Designing a minibinder against a SET domain methyltransferase

This site on a SET domain-containing protein-lysine N-methyltransferase poses a mixed chemical problem. Its loops carry acidic side chains, arginines and bulky tryptophans, so a binder must accommodate both signs of charge alongside greasy rings.

Target sequence: MDSSKIQLKKTKKYGLGVFASKPIKKGEVLAEFDGKIYDEDFEDWTTDLQNHTVQCGPERWRDSKGWARYFNHSCEPNCGIRGLYKIVAMRDIKKGEHLTWDYEMTEKSDWWRMRCRCGSPLCRKRIGNFENLPEERRQSYRGFISWWLTHEKKVRK

Starting binder, a 92-residue helical protein: SLKEKLEEIKDKLREDAKEKEGDEKYKKISKKMQTVLNTIEKVAKGDGDIPEDESKLVLRLVHQYLRVYPPAISEENKKLLKDFQKEALEEF

Predicted complex (target, then binder):
């Protein structure tokens, strides 16, 4: 991971956001959720922790010690997920672009959702459950959806 | 308002938790329930709507209460929580 290609900036909509400071090639790893893993039994949730962890299983969330927590959601993202924890470029990215990923690449919740104001014509307005992601969008994200979502429904003997 | 409803439900849930304090099998769970209820009390305090940036935490706390502590919650209070959860999801 090469953090010399990314930088934090203030945004009007999200507070902080991560932007490309140099061109980025498709497939480059930009950040990783590398912190503590929490489950449903954890009793000390805070607004900060709830808003900055990534889902990595049915009742499991992982924090970030670094840059990953500052990547914002977009319904038309330029980044996606590799494995469970890595944020990677889905295409070549020019200097100055806002680096975003679609939180429905990791989130599958029927008890929570988030309003989205990304401004895309394809904006889903409310997000938080992978099951509601349109099929065409799922196909466009092939290879960039969290492993726990793509393997949950595959039971092999 | 959602804050008023959450405050009322919190009070009823605290009664459930107190009834379990004397039961050795529930001692550890009762402490965790009280910790969660203290957070609920903080987010329900005051007037007006629940801030948008706290909405996920509120929904988390309700989800956690329903999923982790069901044996310690009365059926009446489970229904109140489920009704609140549904209303909050529509509001948020």
């Amino acid at each position: 991971m090469d953090s010399s290609k990314i930088q934090l900036k203030k945004t009007k909509k999200y507070g902080l956001g991560v932007f490309a400071s140099k061109p980025i090639k498709k497939g480059e790893v930009l950040a990783e959720f590398d912190g503590k893993i929490y489950d449903e039994d954890f009793e000390d949730w805070t607004t900060d922790l709830q808003n900055h962890t990534v889902q990595c299983g049915p009742e499991r969330w992982r924090d970030s010690k670094g840059w990953a927590r500052y990547f914002n959601h977009s319904c038309e993202p330029n980044c996606g997920i590799r494995g469970l924890y890595k944020i990677v470029a889905m295409r070549d990215i020019k200097k100055g672009e806002h680096l975003t990923w679609d939180y429905e690449m990791t989130e599958k919740s029927d008890w929570w959702r988030m309003r989205c104001r990304c401004g895309s014509p394809l904006c889903r307005k409310r997000i938080g459950n992978f099951e509601n992601l349109p099929e065409e969008r799922r196909q466009s994200y092939r290879g960039f959806i969290s492993w726990w979502l793509t393997h949950e429904k595959k039971v092999r003997k | 308002s959602l804050k008023e409803k959450l405050e009322e439900i919190k009070d009823k849930l605290r009664e459930d938790a107190k009834e379990k304090e004397g039961d050795e099998k529930y001692k550890k769970i009762s402490k965790k329930m009280q910790t969660v209820l203290n957070t609920i009390e903080k987010v329900a305090k005051g007037d007006g709507d629940i801030p948008e940036d706290e909405s996920k935490l509120v929904l988390r706390l309700v989800h956690q209460y329903l999923r982790v502590y069901p044996p310690a919650i009365s059926e009446e209070n489970k229904k109140l929580l489920k009704d609140f959860q549904k209303e909050a999801l529509e509001e948020f």

All structures and effects on binding here come from computation, with nothing measured experimentally. Replacements are always in the binder, and the residues they contact belong to the target. Each mutant is made from and compared with the reference, the best design so far.

1. Binder Glu54 grazes target Thr47, while Lys56 rests against Gln50 and Trp112. What follows from changing glutamate 54 to arginine and lysine 56 to histidine?

Result: Predicted binding is essentially unchanged, and the reference stays. Arg54 remains peripheral. His56 keeps Trp112 and hydrogen-bonds to Asn51 and the Arg113 backbone, but binder Thr35 and Val36 leave target Glu43, so the changes may cancel.

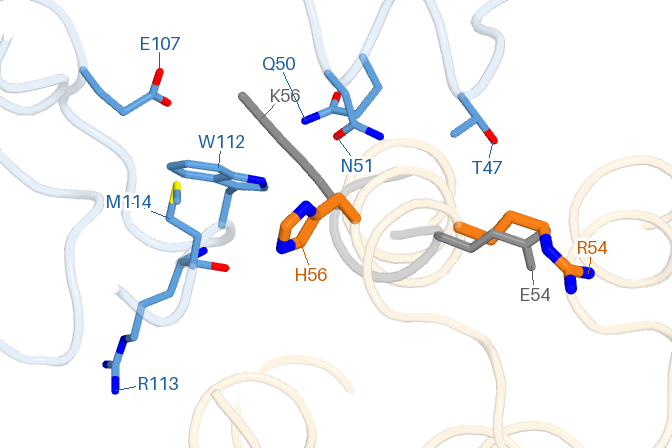
Lysine 56 to histidine and glutamate 54 to arginine near target Thr47, Asn51 and Trp112, with old side chains gray, new ones orange and target residues blue. These views use one predicted model apiece and draw its polar contacts as dashes; some don't hold up in repeat predictions, and the text doesn't count them.

2. Binder Leu57 lies against Trp45, Thr46 and Thr47, and Glu90 skims Arg113 and Arg126. How do leucine 57 to isoleucine and glutamate 90 to aspartate fare?

Result: A large predicted loss. Ile57 keeps its partners and adds Gln50, and Asp90 makes a backbone hydrogen bond with Arg126. These contacts do not explain the loss, although isoleucine's branching close to the backbone may suit the helix less well.

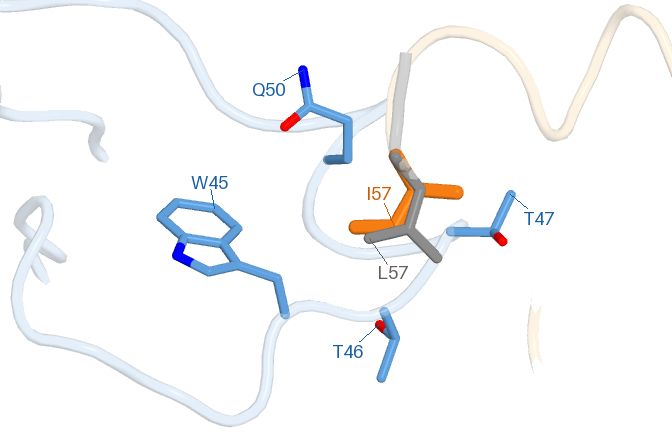
Leucine 57 to isoleucine beside target Trp45, Thr46, Thr47 and Gln50.

3. Binder Leu57 covers the Trp45 patch, while Leu89 touches Trp111 and Trp112 and makes a backbone hydrogen bond with Arg113. What about leucine 57 to glutamate with leucine 89 to methionine?

Result: The predicted loss is large, and the binder cannot be placed reliably. Methionine preserves hydrophobic character, so the likelier cause is a carboxylate forced into a packed patch near an acidic loop.

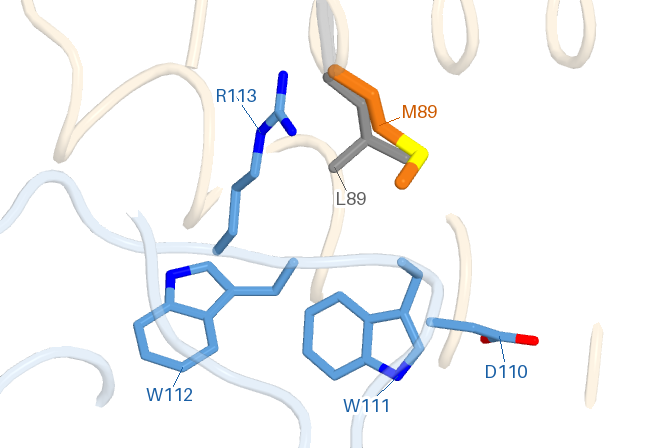
Leucine 89 to methionine, overlaid on the earlier design's pose, near target Trp111, Trp112 and Arg113.

4. Binder Lys56 touches Gln50 and Trp112. Arg60 contacts Trp45, Trp61 and Trp111, and both touches and hydrogen-bonds to Gln50. What do lysine 56 to leucine and arginine 60 to glutamine do?

Result: They bring a large predicted loss, with no dependable binding geometry. Arginine's flat, cationic tip suits tryptophan rings, and shorter, neutral glutamine plausibly cannot substitute, though Leu56 may share the blame.

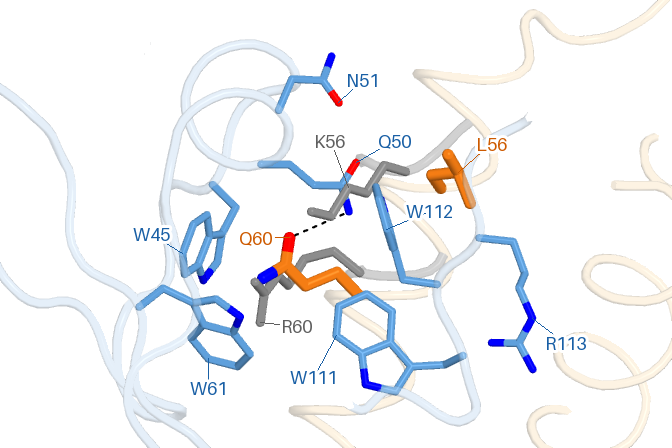
Arginine 60 to glutamine and lysine 56 to leucine among target Trp45, Gln50, Trp61, Trp111 and Trp112.

5. Binder Lys32 forms a salt bridge with Asp41 and touches Glu43, Leu89 meets Trp111 and Trp112, and Glu90 brushes Arg113 and Arg126. How does the site take lysine 32 to tyrosine, leucine 89 to phenylalanine and glutamate 90 to tryptophan?

Result: With a large predicted loss. Tyr32 cannot keep the salt bridge, Phe89 leaves the tryptophans while staying at Arg113, and Trp90 remains marginal. Binder Glu52 also loses target Arg117. The added rings apparently fail to repay these losses.

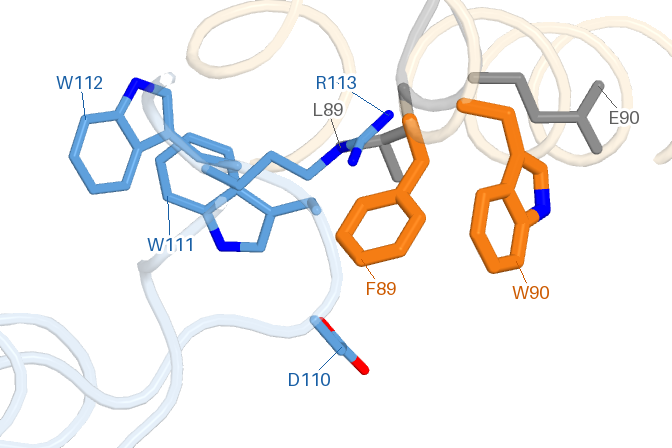
Leucine 89 to phenylalanine and glutamate 90 to tryptophan near target Trp111, Trp112 and Arg113.

6. Binder Val36 touches Glu43, Glu52 pairs with Arg117, and Lys56 meets Gln50 and Trp112. What comes of valine 36 to alanine, glutamate 52 to methionine and lysine 56 to tyrosine?

Result: A predicted loss. Ala36 falls out of contact, and Met52 trades the salt bridge for packing against Arg115. Tyr56 reaches Trp112, Met114 and the Arg115 backbone, which seemingly does not compensate.

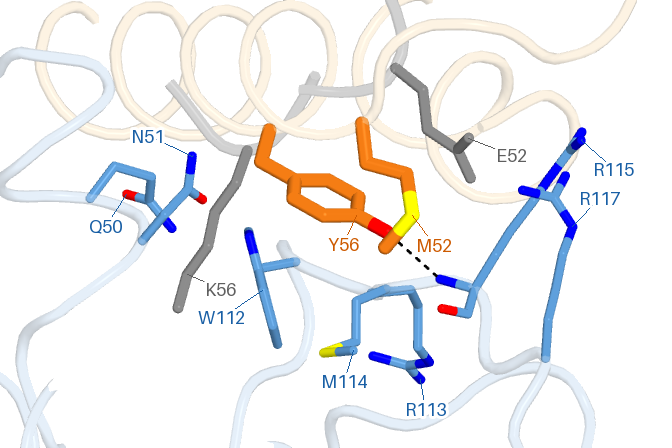
Lysine 56 to tyrosine and glutamate 52 to methionine near target Trp112, Met114, Arg115 and Arg117.

7. Binder Glu52 forms its salt bridge with Arg117, while Gln85 only grazes Trp111. What happens when both are shortened, glutamate 52 to aspartate and glutamine 85 to asparagine?

Result: A large loss is predicted. Asp52 has no lasting contact, Asn85 stays marginal, and binder Gln64 loses its bond to the target Glu40 backbone. Aspartate keeps the charge but probably lacks the reach.

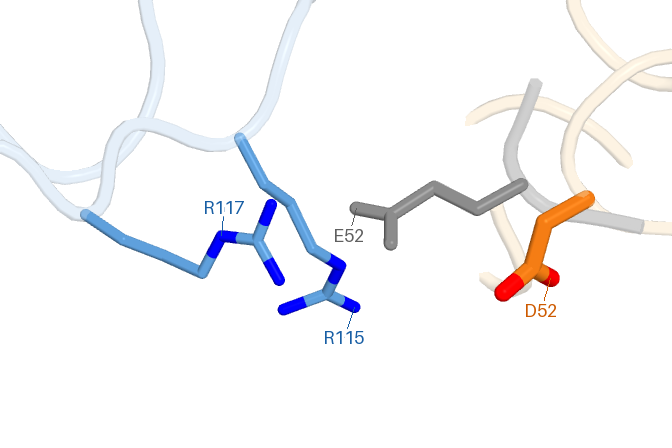
Glutamate 52 to aspartate near target Arg115 and Arg117.

8. Binder Val36 touches Glu43, Glu52 pairs with Arg117, and Arg60 sits among Trp45, Gln50, Trp61 and Trp111. What is the effect of valine 36 to isoleucine, glutamate 52 to tyrosine and arginine 60 to histidine?

Result: This mutant shows a predicted loss. His60 retains arginine's partners, but Ile36 loses Glu43 and Tyr52 exchanges Arg117 for Arg115. Binder Gln64 and Val68 also release target Glu40. The missing salt bridge is one plausible cause among several.

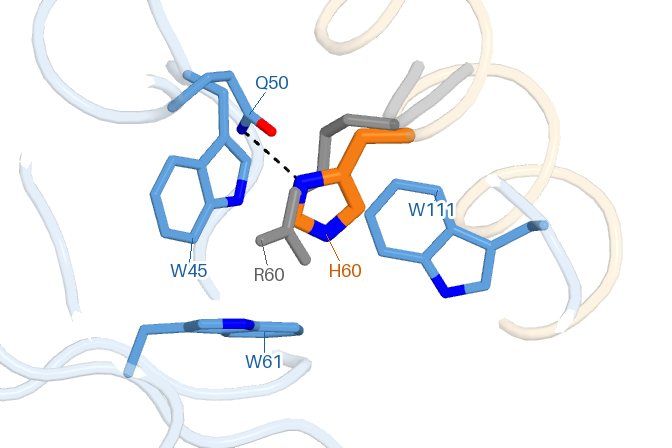
Arginine 60 to histidine among target Trp45, Gln50, Trp61 and Trp111.

9. Binder Arg67 forms salt bridges with Glu40 and Glu59, and Gln85 is at the edge of Trp111. How do arginine 67 to threonine and glutamine 85 to arginine compare?

Result: A predicted gain, and both replacements enter the reference. Thr67 merely brushes Glu40, while Arg85 lies against Trp111 and binder Leu89 adds packing with target Arg113. A cation beside the tryptophan ring may be worth more than the surrendered salt bridges, though neither replacement is tested alone.

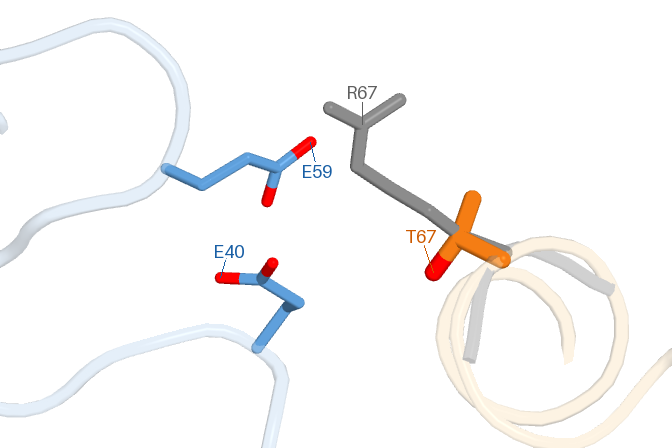
Arginine 67 to threonine near target Glu40 and Glu59.

10. Binder Glu54 skims Thr47, and Leu89 now lies against Trp111, Trp112 and Arg113. What do glutamate 54 to aspartate and leucine 89 to methionine bring?

Result: No appreciable predicted change, so the reference stands. Asp54 hydrogen-bonds to Thr47, and Met89 keeps leucine's partners while adding a backbone hydrogen bond with Arg126. Methionine seems tolerated, which points to the glutamate at binder position 57 as the problem in mutant 3.

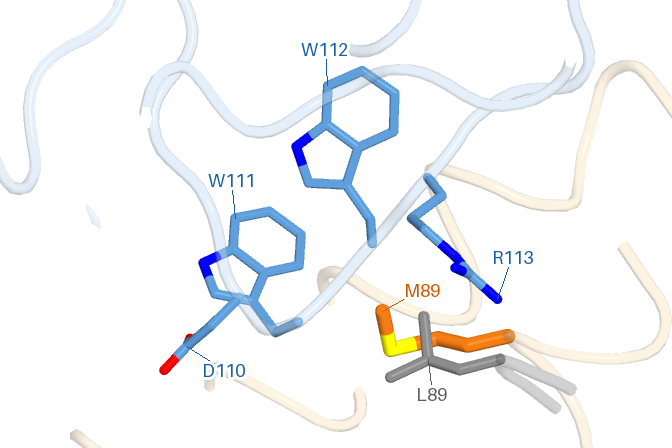
Leucine 89 to methionine beside target Trp111, Trp112 and Arg113.

11. Binder Lys32 pairs with Asp41, Thr39 grazes Trp45, and Asp53 makes a backbone hydrogen bond with Asn51. What follows from lysine 32 to arginine, threonine 39 to histidine and aspartate 53 to lysine?

Result: A large predicted loss. Arg32 bridges Asp41 and Glu43, His39 hydrogen-bonds to Asp44 and the Glu43 backbone, and Lys53 keeps Asn51. The richer contacts leave the loss unexplained.

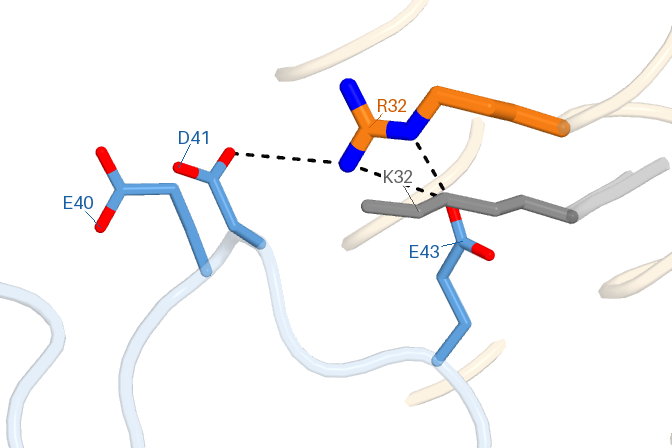
Lysine 32 to arginine near target Glu40, Asp41 and Glu43.

12. Binder Lys32 engages Asp41 and Glu43, and Leu89 meets Trp111, Trp112 and Arg113. How does lysine 32 to arginine combine with leucine 89 to methionine?

Result: The pair gives a predicted loss, although Arg32 forms salt bridges with both acids and Met89 adds Asp110 and Arg126. Since mutant 10 tolerates Met89, suspicion falls on Arg32, for reasons the contacts do not reveal.

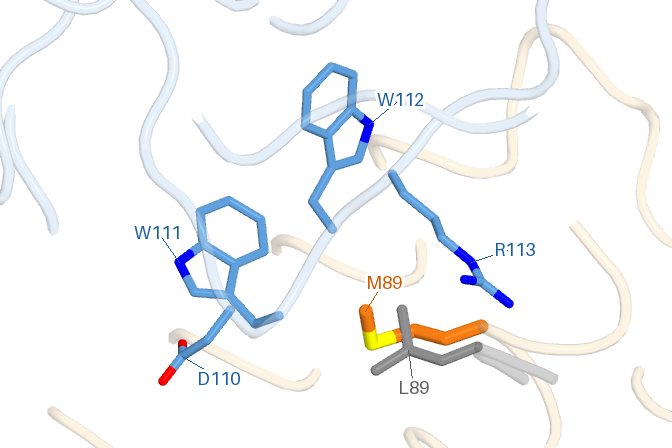
Leucine 89 to methionine near target Asp110, Trp111, Trp112 and Arg113.

13. Binder Arg60 occupies the tryptophan cluster, Tyr69 brushes Glu43, and Arg85 rests on Trp111. What about arginine 60 to threonine, tyrosine 69 to arginine and arginine 85 to phenylalanine?

Result: The mutant suffers a large predicted loss and has no reliable placement. Threonine is probably too short to span the cluster, and both arginines beside Trp111 disappear together, so their effects cannot be separated.

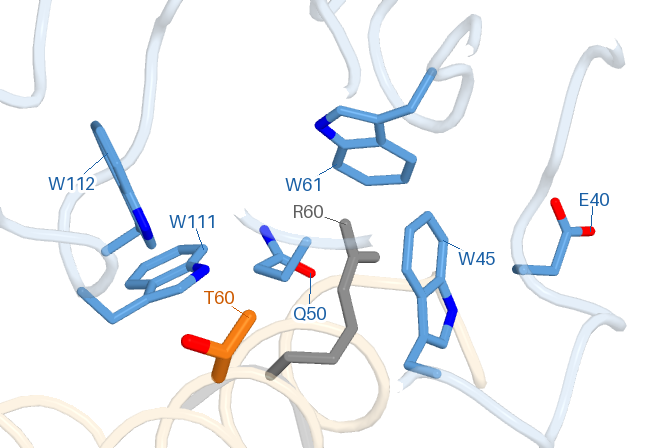
Arginine 60 to threonine among target Trp45, Gln50, Trp61 and Trp111.

14. Binder Thr35 touches Glu43, Lys56 meets Gln50 and Trp112, and Glu90 skims Arg113 and Arg126. What comes of threonine 35 to arginine, lysine 56 to glycine and glutamate 90 to alanine?

Result: A gain is predicted, and the reference takes all three. Arg35 forms salt bridges with Glu43 and Asp44, while binder Lys32 leaves Glu43. Gly56 makes only glancing contact, and Ala90 gains a backbone hydrogen bond with Arg126. Charge pairing with the acidic loop is a plausible contributor, but the credit cannot be assigned.

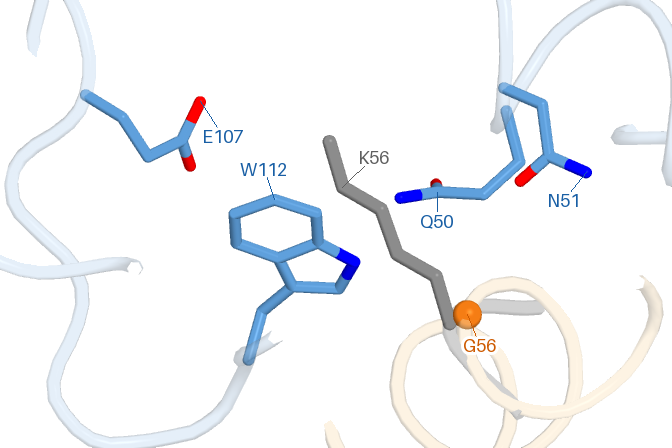
Lysine 56 to glycine near target Gln50, Asn51 and Trp112.

15. Binder Lys32 pairs with Asp41, Leu37 has no lasting target contact, and Leu89 lies against Trp111, Trp112 and Arg113. How do lysine 32 to arginine, leucine 37 to isoleucine and leucine 89 to methionine fare?

Result: A predicted loss. Arg32 bridges Asp41 and Glu43, Ile37 stays clear of the target, and Met89 keeps its neighbours. Binder Val36 loses target Glu43, which may contribute, and every mutant with Arg32 has fallen short.

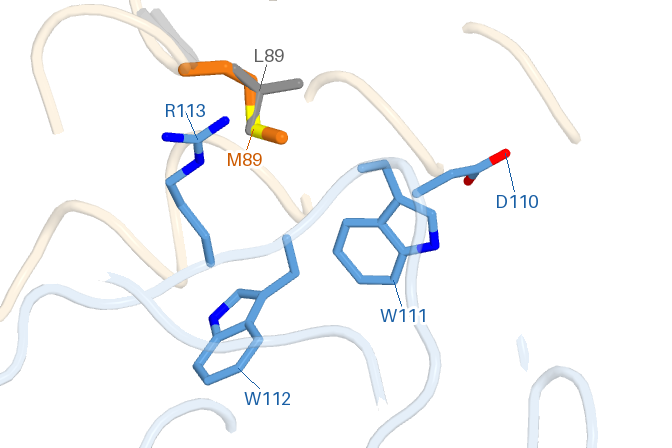
Leucine 89 to methionine alongside target Trp111, Trp112 and Arg113.

16. Binder Lys32 pairs with Asp41, Leu59 touches Trp112, and His63 hydrogen-bonds to Glu59 and Trp111. What do lysine 32 to leucine, leucine 59 to tyrosine and histidine 63 to leucine do?

Result: They produce a large predicted loss, leaving the binder's position uncertain. Leucine side chains can supply neither the salt bridge nor the hydrogen bonds, and tyrosine may crowd Trp112.

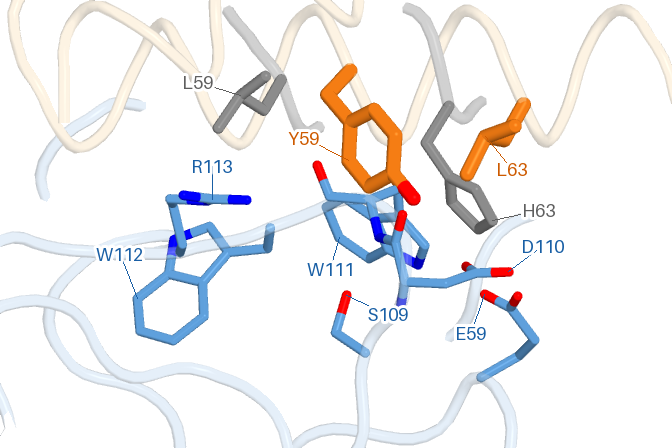
Histidine 63 to leucine and leucine 59 to tyrosine, overlaid on the earlier design's pose, near target Glu59, Trp111 and Trp112.

The best design is mutant 14, which carries Arg35, Gly56, Thr67, Arg85 and Ala90. It shows a predicted gain over the start, with a confidently modelled interface.

Final binder: SLKEKLEEIKDKLREDAKEKEGDEKYKKISKKMQRVLNTIEKVAKGDGDIPEDESGLVLRLVHQYLTVYPPAISEENKKLLKDFRKEALAEF

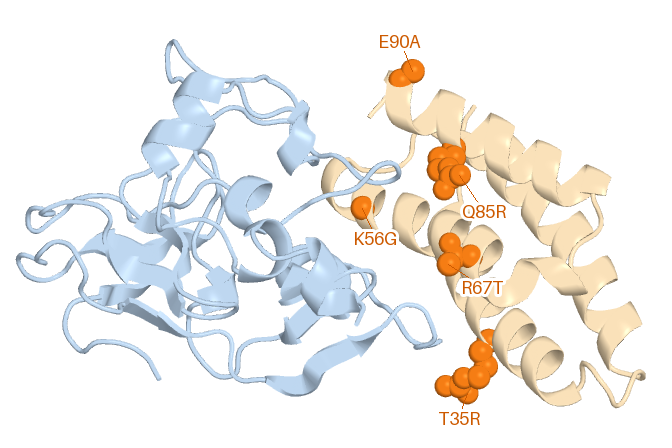
The whole final complex, with the target pale blue, the binder pale orange and side chains that differ from the start as orange spheres.

The predictions favor a binder that covers the target's tryptophans and matches the charges around them, although combined replacements make each assignment an inference. At the centre, they favor binder Arg60 among target Trp45, Trp61 and Trp111, with binder His63 and Arg85 also at Trp111. Leucines suit binder positions 57 and 59, against target Trp45 and Trp112, and position 89 takes leucine or methionine.

At the edges, they favor binder Lys32 and Arg35 facing target Asp41, Glu43 and Asp44, binder Val36 against target Glu43, and a full-length glutamate at binder position 52 for target Arg117. Small residues are acceptable at binder positions 56, 67 and 90.

In the binder, the predictions argue against shortening Arg60 or Glu52, putting an acid at 57 or phenylalanine at 89, and replacing Lys32, even with arginine. Extra contacts alone do not signal a predicted gain.